# Editing an antibody Fv against a metal uptake regulator

The target was the Fe2+ or Zn2+ uptake regulation protein from Mucilaginibacter sp. X5P1.

Target sequence: MKTFYFSPAPELPATFTGYCELHKYPLSVKKMYIVEQVLKMKATTDLDTLRNNVGQYCSGVSKSSVYQVLQWMIENGFVQKNINGHAQKVLYSPLGNRTSQ

Starting Fv, with VH and VL each numbered sequentially: VH: DVQLQESGPSLVKPSQTLSLTCSVTGDSVTSDTWSWIRKFPGNRLEYMGYVSRSGSTNYNPSLKSRISITRDTSKNQYYLDLNSVTTEDTATYYCANFSGDYWGQGTLVTVSA VL: DIVLTQSPATLSVTPGNSVSLSCRASQSVEDFLHWYQQKSHESPRLLIKAANKLDSGIPSRFSGSGSGTDFTLSINSVETEDFGMYFCQQFDTLQQTFGGGTKLEIK

A model of the two together, with the target as the first chain:
């Protein structure tokens, strides 16, 4: 799939953007695309799948960029990190983000 | 193919509201984020704002007290209203999608007494 | 506001020669920078997406490079249809901004 669109614009819940303003977490458009896909997760998802999902709207996003946003979201209670001990695979799922999107 | 076309008056008097329409064909106005951009005499481009897929808006802070961007999904159009214009609002106005892949032809609006 | 400074303001070139146009951002925009061409009496035409991705249908003599704050548009072997204005645009913030432009003109 060729995914160099950079459109439509990312949309985030006002509660999330308000939280970011209060906690002085700057939201670039790249970060907004990442957060949008993370908040839309329906099931537990790994880093590679999240990066690929973001890549459909925002080309050039690295796994490192996605990882850094995920770490902040985990620290702030938006994402839960789970580790499958046997496969040593890290999985992510949304926390407390009820039906806000 | 997606096509955009601006329409509206070419002359507006100071203190009035400048109102423009962008007609969208080849895509739904609810499928993308749609922008207004203007080019002043002297080739300076200014991003004015957009209306998103959900209908939410984002405006250039320099215009936020004067600008309104709306849409009509039944007509597949979106609109610019710019209040209280002055001669400094004389520019060519463009509609475009958020990514910049699609632009209208542009329409020159002159603000003059 | 992120300020984009384009240089030079005007660039005179003989067709067949190659040129580079500069865009410098006041803070990092990573690779969230587009390049547009605008000829007289036409709308802007997207050339380069996200610093270095050639848009569909754009001739391969155009290329983009850079990231962060320093970006370059290169045109190898300029053709007569290439004369006009060139703008960079950052979209790393929702309040997007454009550079002041570079006029490419025949020498």
């Amino acid at each position: 799939m060729k995914t160099f669109y950079f459109s439509p614009a990312p949309e985030l819940p006002a509660t999330f953007t308000g939280y970011c303003e209060l906690h002085k977490y700057p939201l670039s458009v790249k970060k907004m695309y990442i957060v949008e896909q993370v908040l839309k997760m329906k099931a537990t998802t790994d880093l590679d799948t999240l990066r690929n999902n973001v890549g459909q709207y925002c080309s050039g996003v690295s796994k490192s960029s996605v990882y850094q946003v995920l770490q902040w979201m985990i620290e702030n209670g938006f994402v839960q990190k789970n580790i499958n001990g046997h496969a040593q695979k890290v999985l992510y799922s949304p926390l407390g983000n009820r039906t806000s999107q | 193919d997606v096509q955009l076309q601006e329409s509206g008056p070419s002359l507006v008097k100071p203190s009035q509201t400048l109102s423009l329409t962008c007609s969208v064909t080849g895509d739904s106005v609810t499928s993308d984020t749609w922008s207004w951009i203007r080019k002043f005499p002297g080739n300076r481009l200014e991003y004015m704002g957009y209306v998103s897929r959900s209908g939410s808006t984002n405006y250039n802070p320099s215009l936020k007290s004067r600008i309104s961007i709306t849409r009509d999904t039944s007509k597949n159009q979106y609109y610019l209203d710019l209040n209280s214009v002055t001669t400094e609002d004389t520019a060519t106005y463009y509609c475009a999608n958020f990514s910049g892949d699609y632009w209208g032809q542009g329409t020159l609006v002159t603000v003059s007494a | 506001d992120i300020v984009l400074t384009q240089s030079p303001a005007t660039l005179s070139v003989t067709p067949g020669n190659s040129v580079s146009l500069s865009c410098r951002a006041s803070q990092s925009v990573e690779d969230f920078l587009h390049w547009y061409q605008q000829k007289s009496h036409e709308s802007p035409r997207l050339l380069i997406k996200a610093a270095n991705k050639l848009d569909s249908g754009i001739p391969s003599r155009f290329s983009g490079s850079g990231s962060g704050t320093d970006f370059t548009l290169s045109i190898n072997s300029v053709e007569t249809e290439d004369f006009g204005m060139y703008f960079c645009q950052q979209f790393d913030t929702l309040q997007q901004t454009f550079g002041g432009g570079t006029k490419l003109e025949i020498k």

Nothing was measured experimentally; all structures and binding outcomes were computational predictions.

## 1. VH S99T and VL K53Q

With VH S99T and VL K53Q, the variant was predicted to rank far below the starting design, which remained the incumbent. VH S99 had rested against target F6, and VL K53 against target F4 and S59. The variant could not be placed reliably on the target, so contacts could not show which edit did the harm.

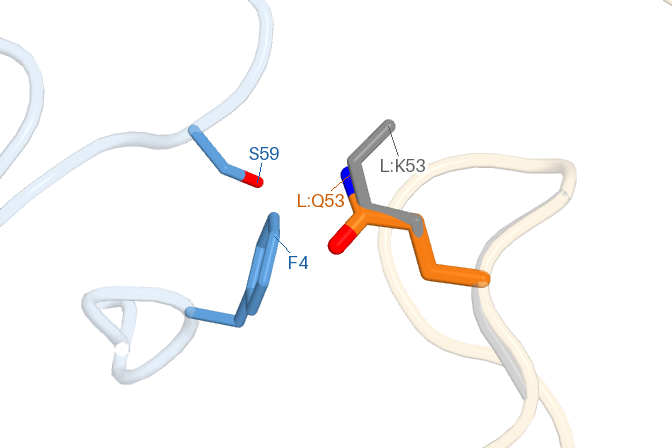
VL K53Q laid onto the earlier design's pose, with the old side chain gray, the new one orange, and target F4 and S59 blue. In every panel, a dashed line is a polar contact in that particular model; the text follows the consensus of the predictions, so the two can differ.

## 2. VH R53K and VH S99Q

The variant with VH R53K and S99Q was predicted to bind worse than the incumbent. Lysine preserved the contact with target P8, whereas glutamine exchanged serine's packing against target F6 for a hydrogen bond to the target Y5 backbone. New packing elsewhere, against target Y5 and F6, did not compensate. Both variants that enlarged VH S99 fared poorly, suggesting limited room there, although neither isolated that edit.

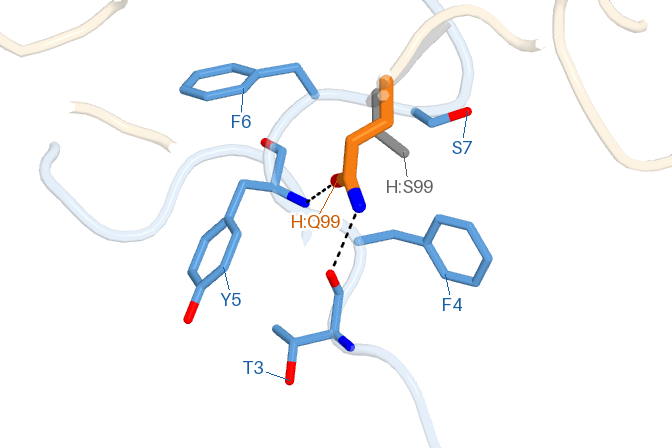
VH S99Q beside target residues T3 through S7.

## 3. VH F98W and VL D92S

All told, the variant with VH F98W and VL D92S was predicted to bind more strongly, and it became the incumbent. Phenylalanine had touched target S7 and A9; tryptophan kept A9 and hydrogen-bonded to the target F6 backbone, something a phenyl ring cannot do. VH Y50 lost its contact with target A9. VL S92 retained the backbone-to-backbone hydrogen bond with target V29 while shedding a charge, so either edit could have helped.

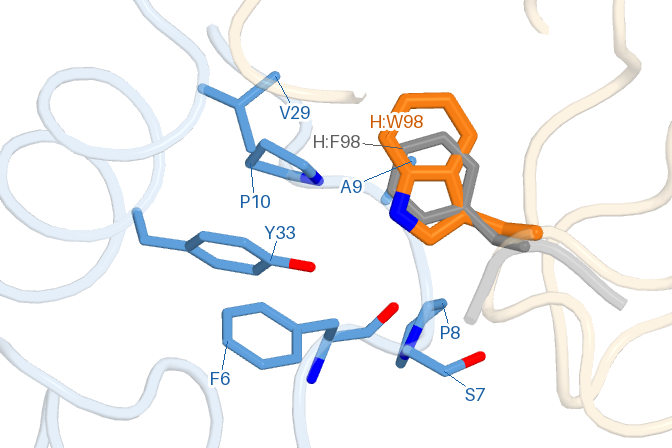
VH F98W among target F6 through P10, V29 and Y33.

## 4. VH T33I and VH R53M

VH T33I and R53M produced far weaker predicted binding, and neither was kept. VH T33 had lain against target P8 and A9 and hydrogen-bonded to the A9 backbone. VH R53 had touched target P8, close to the like charge of target K40. No dependable model of the complex emerged, so the loss of threonine's hydroxyl was only a possible cause.

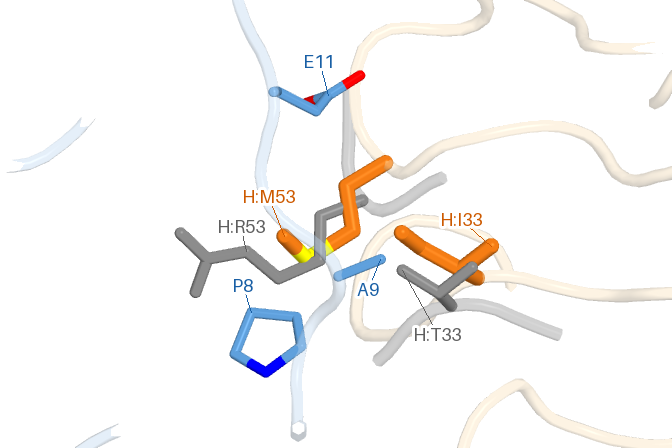
VH T33I and R53M near target P8, A9 and E11.

## 5. VH R53T and VH S56R

With VH R53T and S56R, the Fv was expected to bind more tightly, and both edits were carried forward. In the incumbent, VH S56 had only grazed target E11. The longer arginine lay along E11, formed a salt bridge with it and hydrogen-bonded to the target L12 backbone. VH T53 kept the contact with target P8 while removing a positive charge near target K40. Both edits plausibly improved the charge match, although VH S52 stopped packing against target E11.

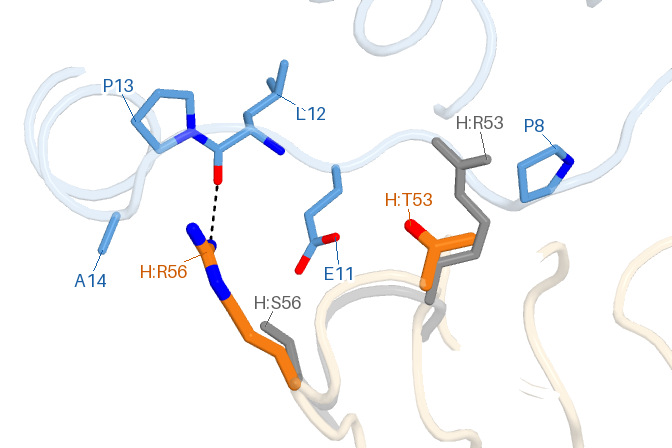
VH S56R and R53T with target P8 and E11 through A14.

## 6. VH Y102F and VL D31Y

With VH Y102F and VL D31Y, the variant was predicted to rank above the incumbent and replaced it. VL D31 had made no lasting contact, but tyrosine packed against target S59 and G60 and hydrogen-bonded to the backbone of target S59 and V61. VH Y102 had merely brushed target K2, whereas phenylalanine settled against target F4, as did the neighboring VH D101. The gain probably came from this wider interface.

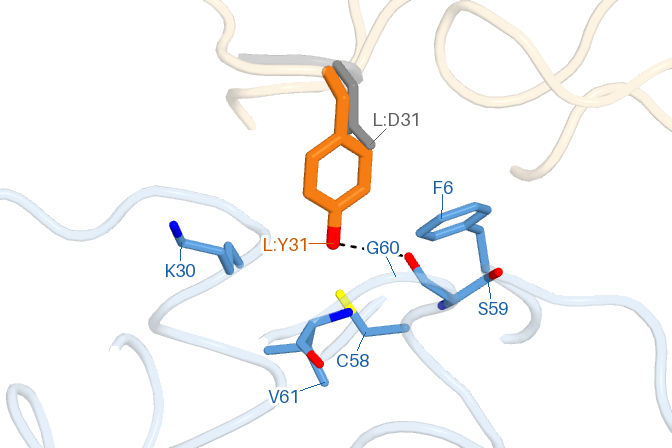
VL D31Y beside target C58 through V61, with F6 and K30.

## 7. VH T33H and VH D101E

The variant with VH T33H and D101E was predicted to bind far worse and was discarded. Histidine touched target A9 and E11 instead of P8 and A9, and its backbone hydrogen bond went to target P10 instead of A9. Glutamate left target F4 and scarcely reached target S7. Despite new contacts nearby, VH T53, S99 and F102 lost their packing against target P8, F6 and F4, respectively. The larger side chains may have displaced this whole target segment.

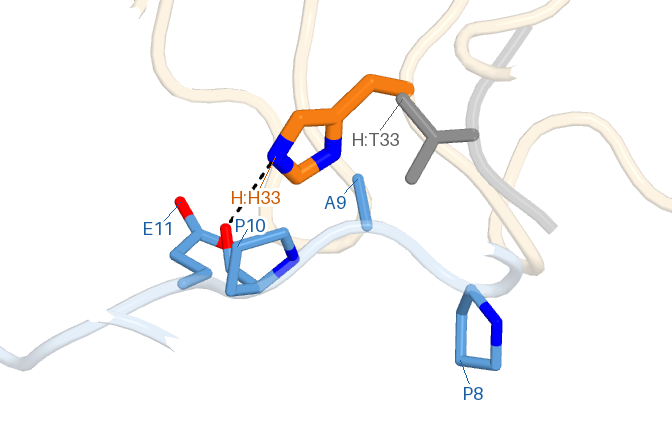
VH T33H with target P8 through E11.

## 8. VH W98E and VL L94E

Overall, the variant with VH W98E and VL L94E was predicted to bind far more weakly, and the incumbent stood. By this stage VH W98 lay against target A9, P10 and V29, and VL L94 against target P10 and M32. The variant had no trustworthy bound structure, but burying carboxylates against such a nonpolar patch would probably be costly.

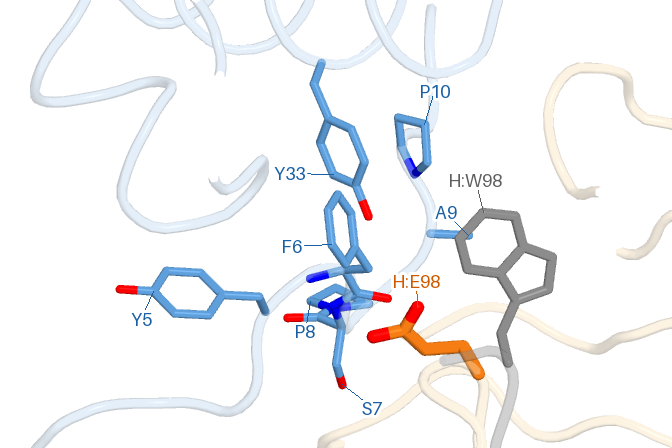
VH W98E laid onto the earlier design's pose, with target Y5 through P10 and Y33.

## 9. VH F102Y and VL Y31N

VH F102Y and VL Y31N yielded weaker predicted binding and were dropped. Asparagine kept the hydrogen bond to the target S59 backbone but lost the bond to V61 and the packing against S59 and G60, presumably for lack of tyrosine's reach and broad ring. The restored VH Y102 found no stable partner, and VH D101 also lost target F4.

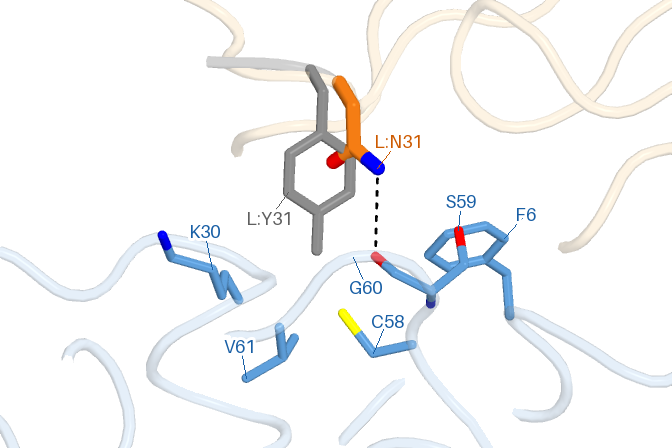
VL Y31N with target F6, K30 and C58 through V61.

## 10. VH D101T and VL K53S

With VH D101T and VL K53S, the Fv was expected to bind about as tightly, so the incumbent stayed. VH D101 had touched target F4, while VL K53 by now only skimmed target S59. Neither replacement engaged the target consistently, which suggested that these contacts contributed little.

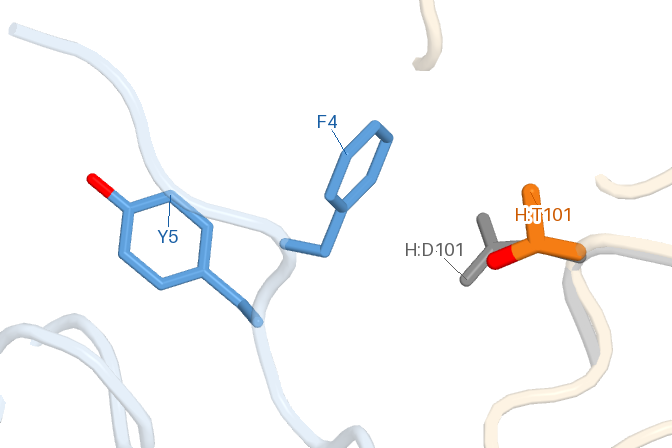
VH D101T near target F4 and Y5.

## 11. VH R56N and VL F32I

With VH R56N and VL F32I, the variant was predicted to rank below the incumbent. Asparagine hydrogen-bonded to target E11 but gave up the salt bridge and the bond to the target L12 backbone. VL F32 had spanned target F6, V29, K30 and C58; isoleucine reached only K30. Neighboring VH residues gained contacts with target E11, while packing against target F4 and S59 was lost. Either edit could explain the decline.

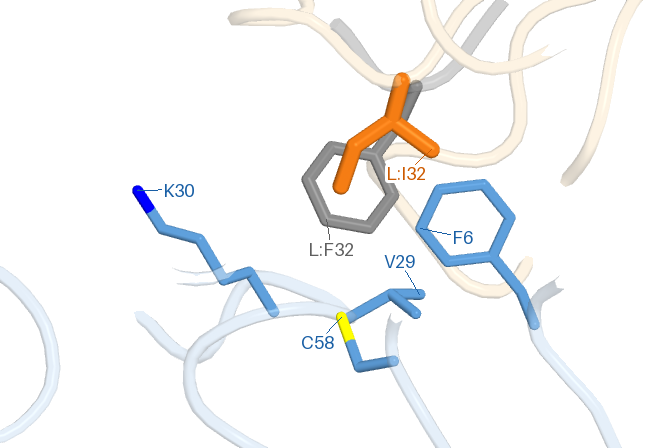
VL F32I among target F6, V29, K30 and C58.

## 12. VH F102Y and VL E30D

The variant with VH F102Y and VL E30D was predicted to bind about as well and did not displace the incumbent. The shorter aspartate preserved the salt bridge with target K30. VH Y102 only brushed target K2, and VH positions 101 and 102 again lost target F4. Since this cost little here, VL Y31N was the likelier cause of the decline in variant 9.

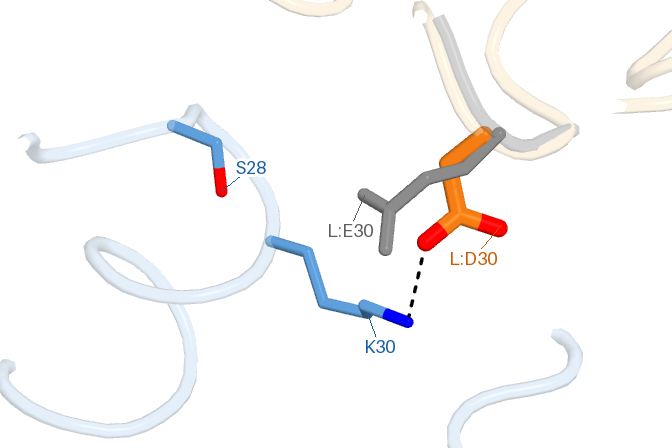
VL E30D beside target S28 and K30.

## 13. VH T33R and VL S92G

Taken together, VH T33R and VL S92G gave a variant predicted to bind far more weakly, which was set aside. Arginine reproduced threonine's contacts with target P8 and A9, and glycine kept the backbone bond with target V29. VH S99 lost target F6, and VL Y31 traded packing against target S59 for F6. These modest shifts did not explain so large a drop; crowding by arginine or added flexibility from glycine may have contributed.

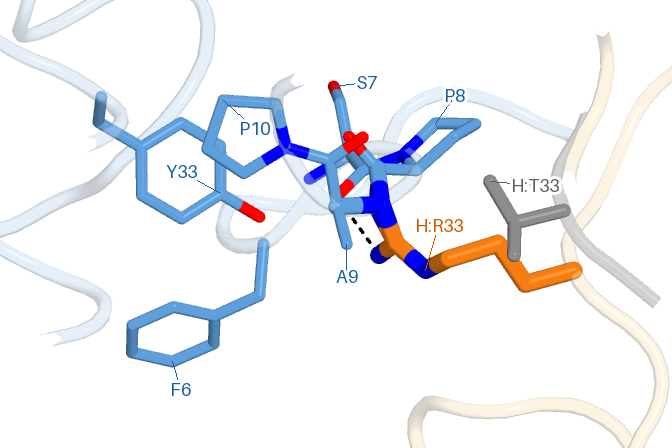
VH T33R with target F6 through P10 and Y33.

## 14. VH R56H and VL F91V

What VH R56H and VL F91V produced was weaker predicted binding, leaving the incumbent in place. Histidine, shorter and mostly neutral, hardly reached target E11 and lost both the salt bridge and the bond to target L12. Valine gave up target F6 for a glancing contact with target V29. Other VH packing against target F4 and F6 also disappeared, and the losses apparently outweighed gains at target A9, E11 and Y33.

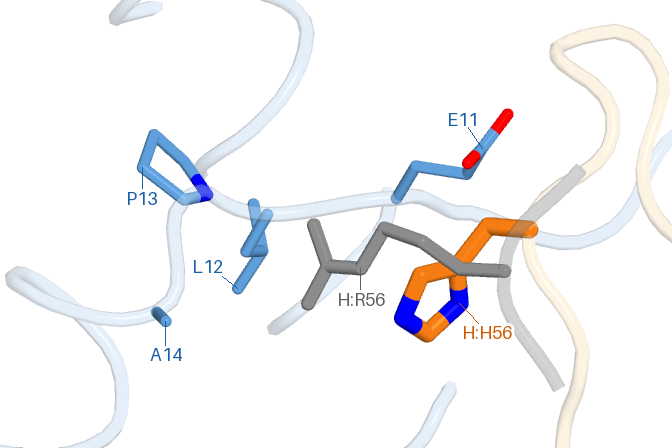
VH R56H beside target E11 through A14.

## 15. VH S54D and VL F91L

With VH S54D and VL F91L, the Fv was expected to bind less tightly, and neither edit was retained. Aspartate replaced serine's hydrogen bond to target E11 with a nearby like charge, probably a repulsive one. Leucine only grazed target F6 and V29, where phenylalanine had packed against F6. VL Y31 and H34 picked up contacts with target F6, evidently without making up the difference.

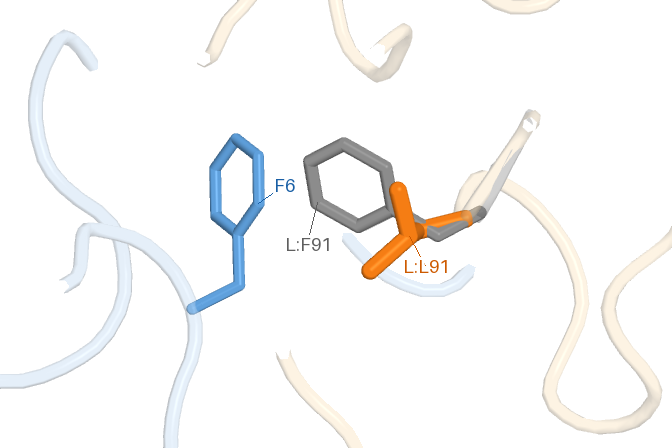
VL F91L next to target F6.

## The resulting design

The best design was variant 6, which carried VH R53T, S56R, F98W and Y102F with VL D31Y and D92S. It was predicted to bind far better than the starting Fv, and its interface was modelled with confidence.

Final sequences: VH: DVQLQESGPSLVKPSQTLSLTCSVTGDSVTSDTWSWIRKFPGNRLEYMGYVSTSGRTNYNPSLKSRISITRDTSKNQYYLDLNSVTTEDTATYYCANWSGDFWGQGTLVTVSA VL: DIVLTQSPATLSVTPGNSVSLSCRASQSVEYFLHWYQQKSHESPRLLIKAANKLDSGIPSRFSGSGSGTDFTLSINSVETEDFGMYFCQQFSTLQQTFGGGTKLEIK

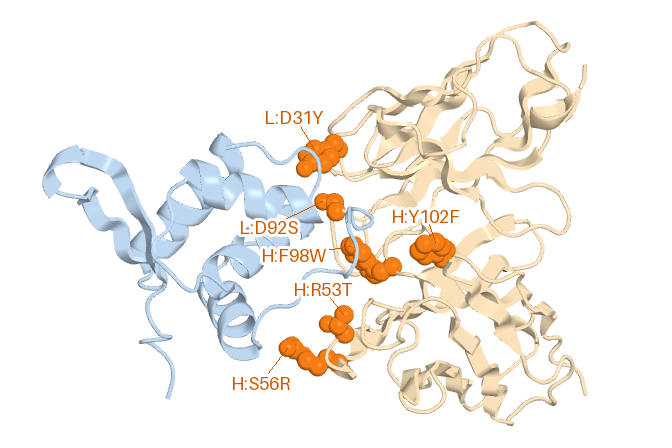
The whole final complex, with the target pale blue, the binder pale orange and side chains that differ from the start as orange spheres.

## What the predictions favored

Because edits came in pairs, preferences at single positions remained inferences. The predictions favored a nonpolar center, with aromatic VL F32 and F91 against target F6, and VH W98 and VL L94 covering target A9, P10, V29 and M32. Small polar residues suited the adjoining positions, VH T33 at target P8 and A9 and VH S99 at target F6.

Around that center, they favored a long cation at VH 56 and a neutral hydrogen-bond donor at VH 54 for target E11, along with uncharged threonine at VH 53. Tyrosine at VL 31 suited the target loop from S59 to V61. Either acid served at VL 30 opposite target K30, and contacts with target F4 appeared dispensable.

The predictions disfavored enlarging VH T33 or S99, shrinking the VL aromatics or VH R56, and placing acids against the nonpolar patch or beside target E11.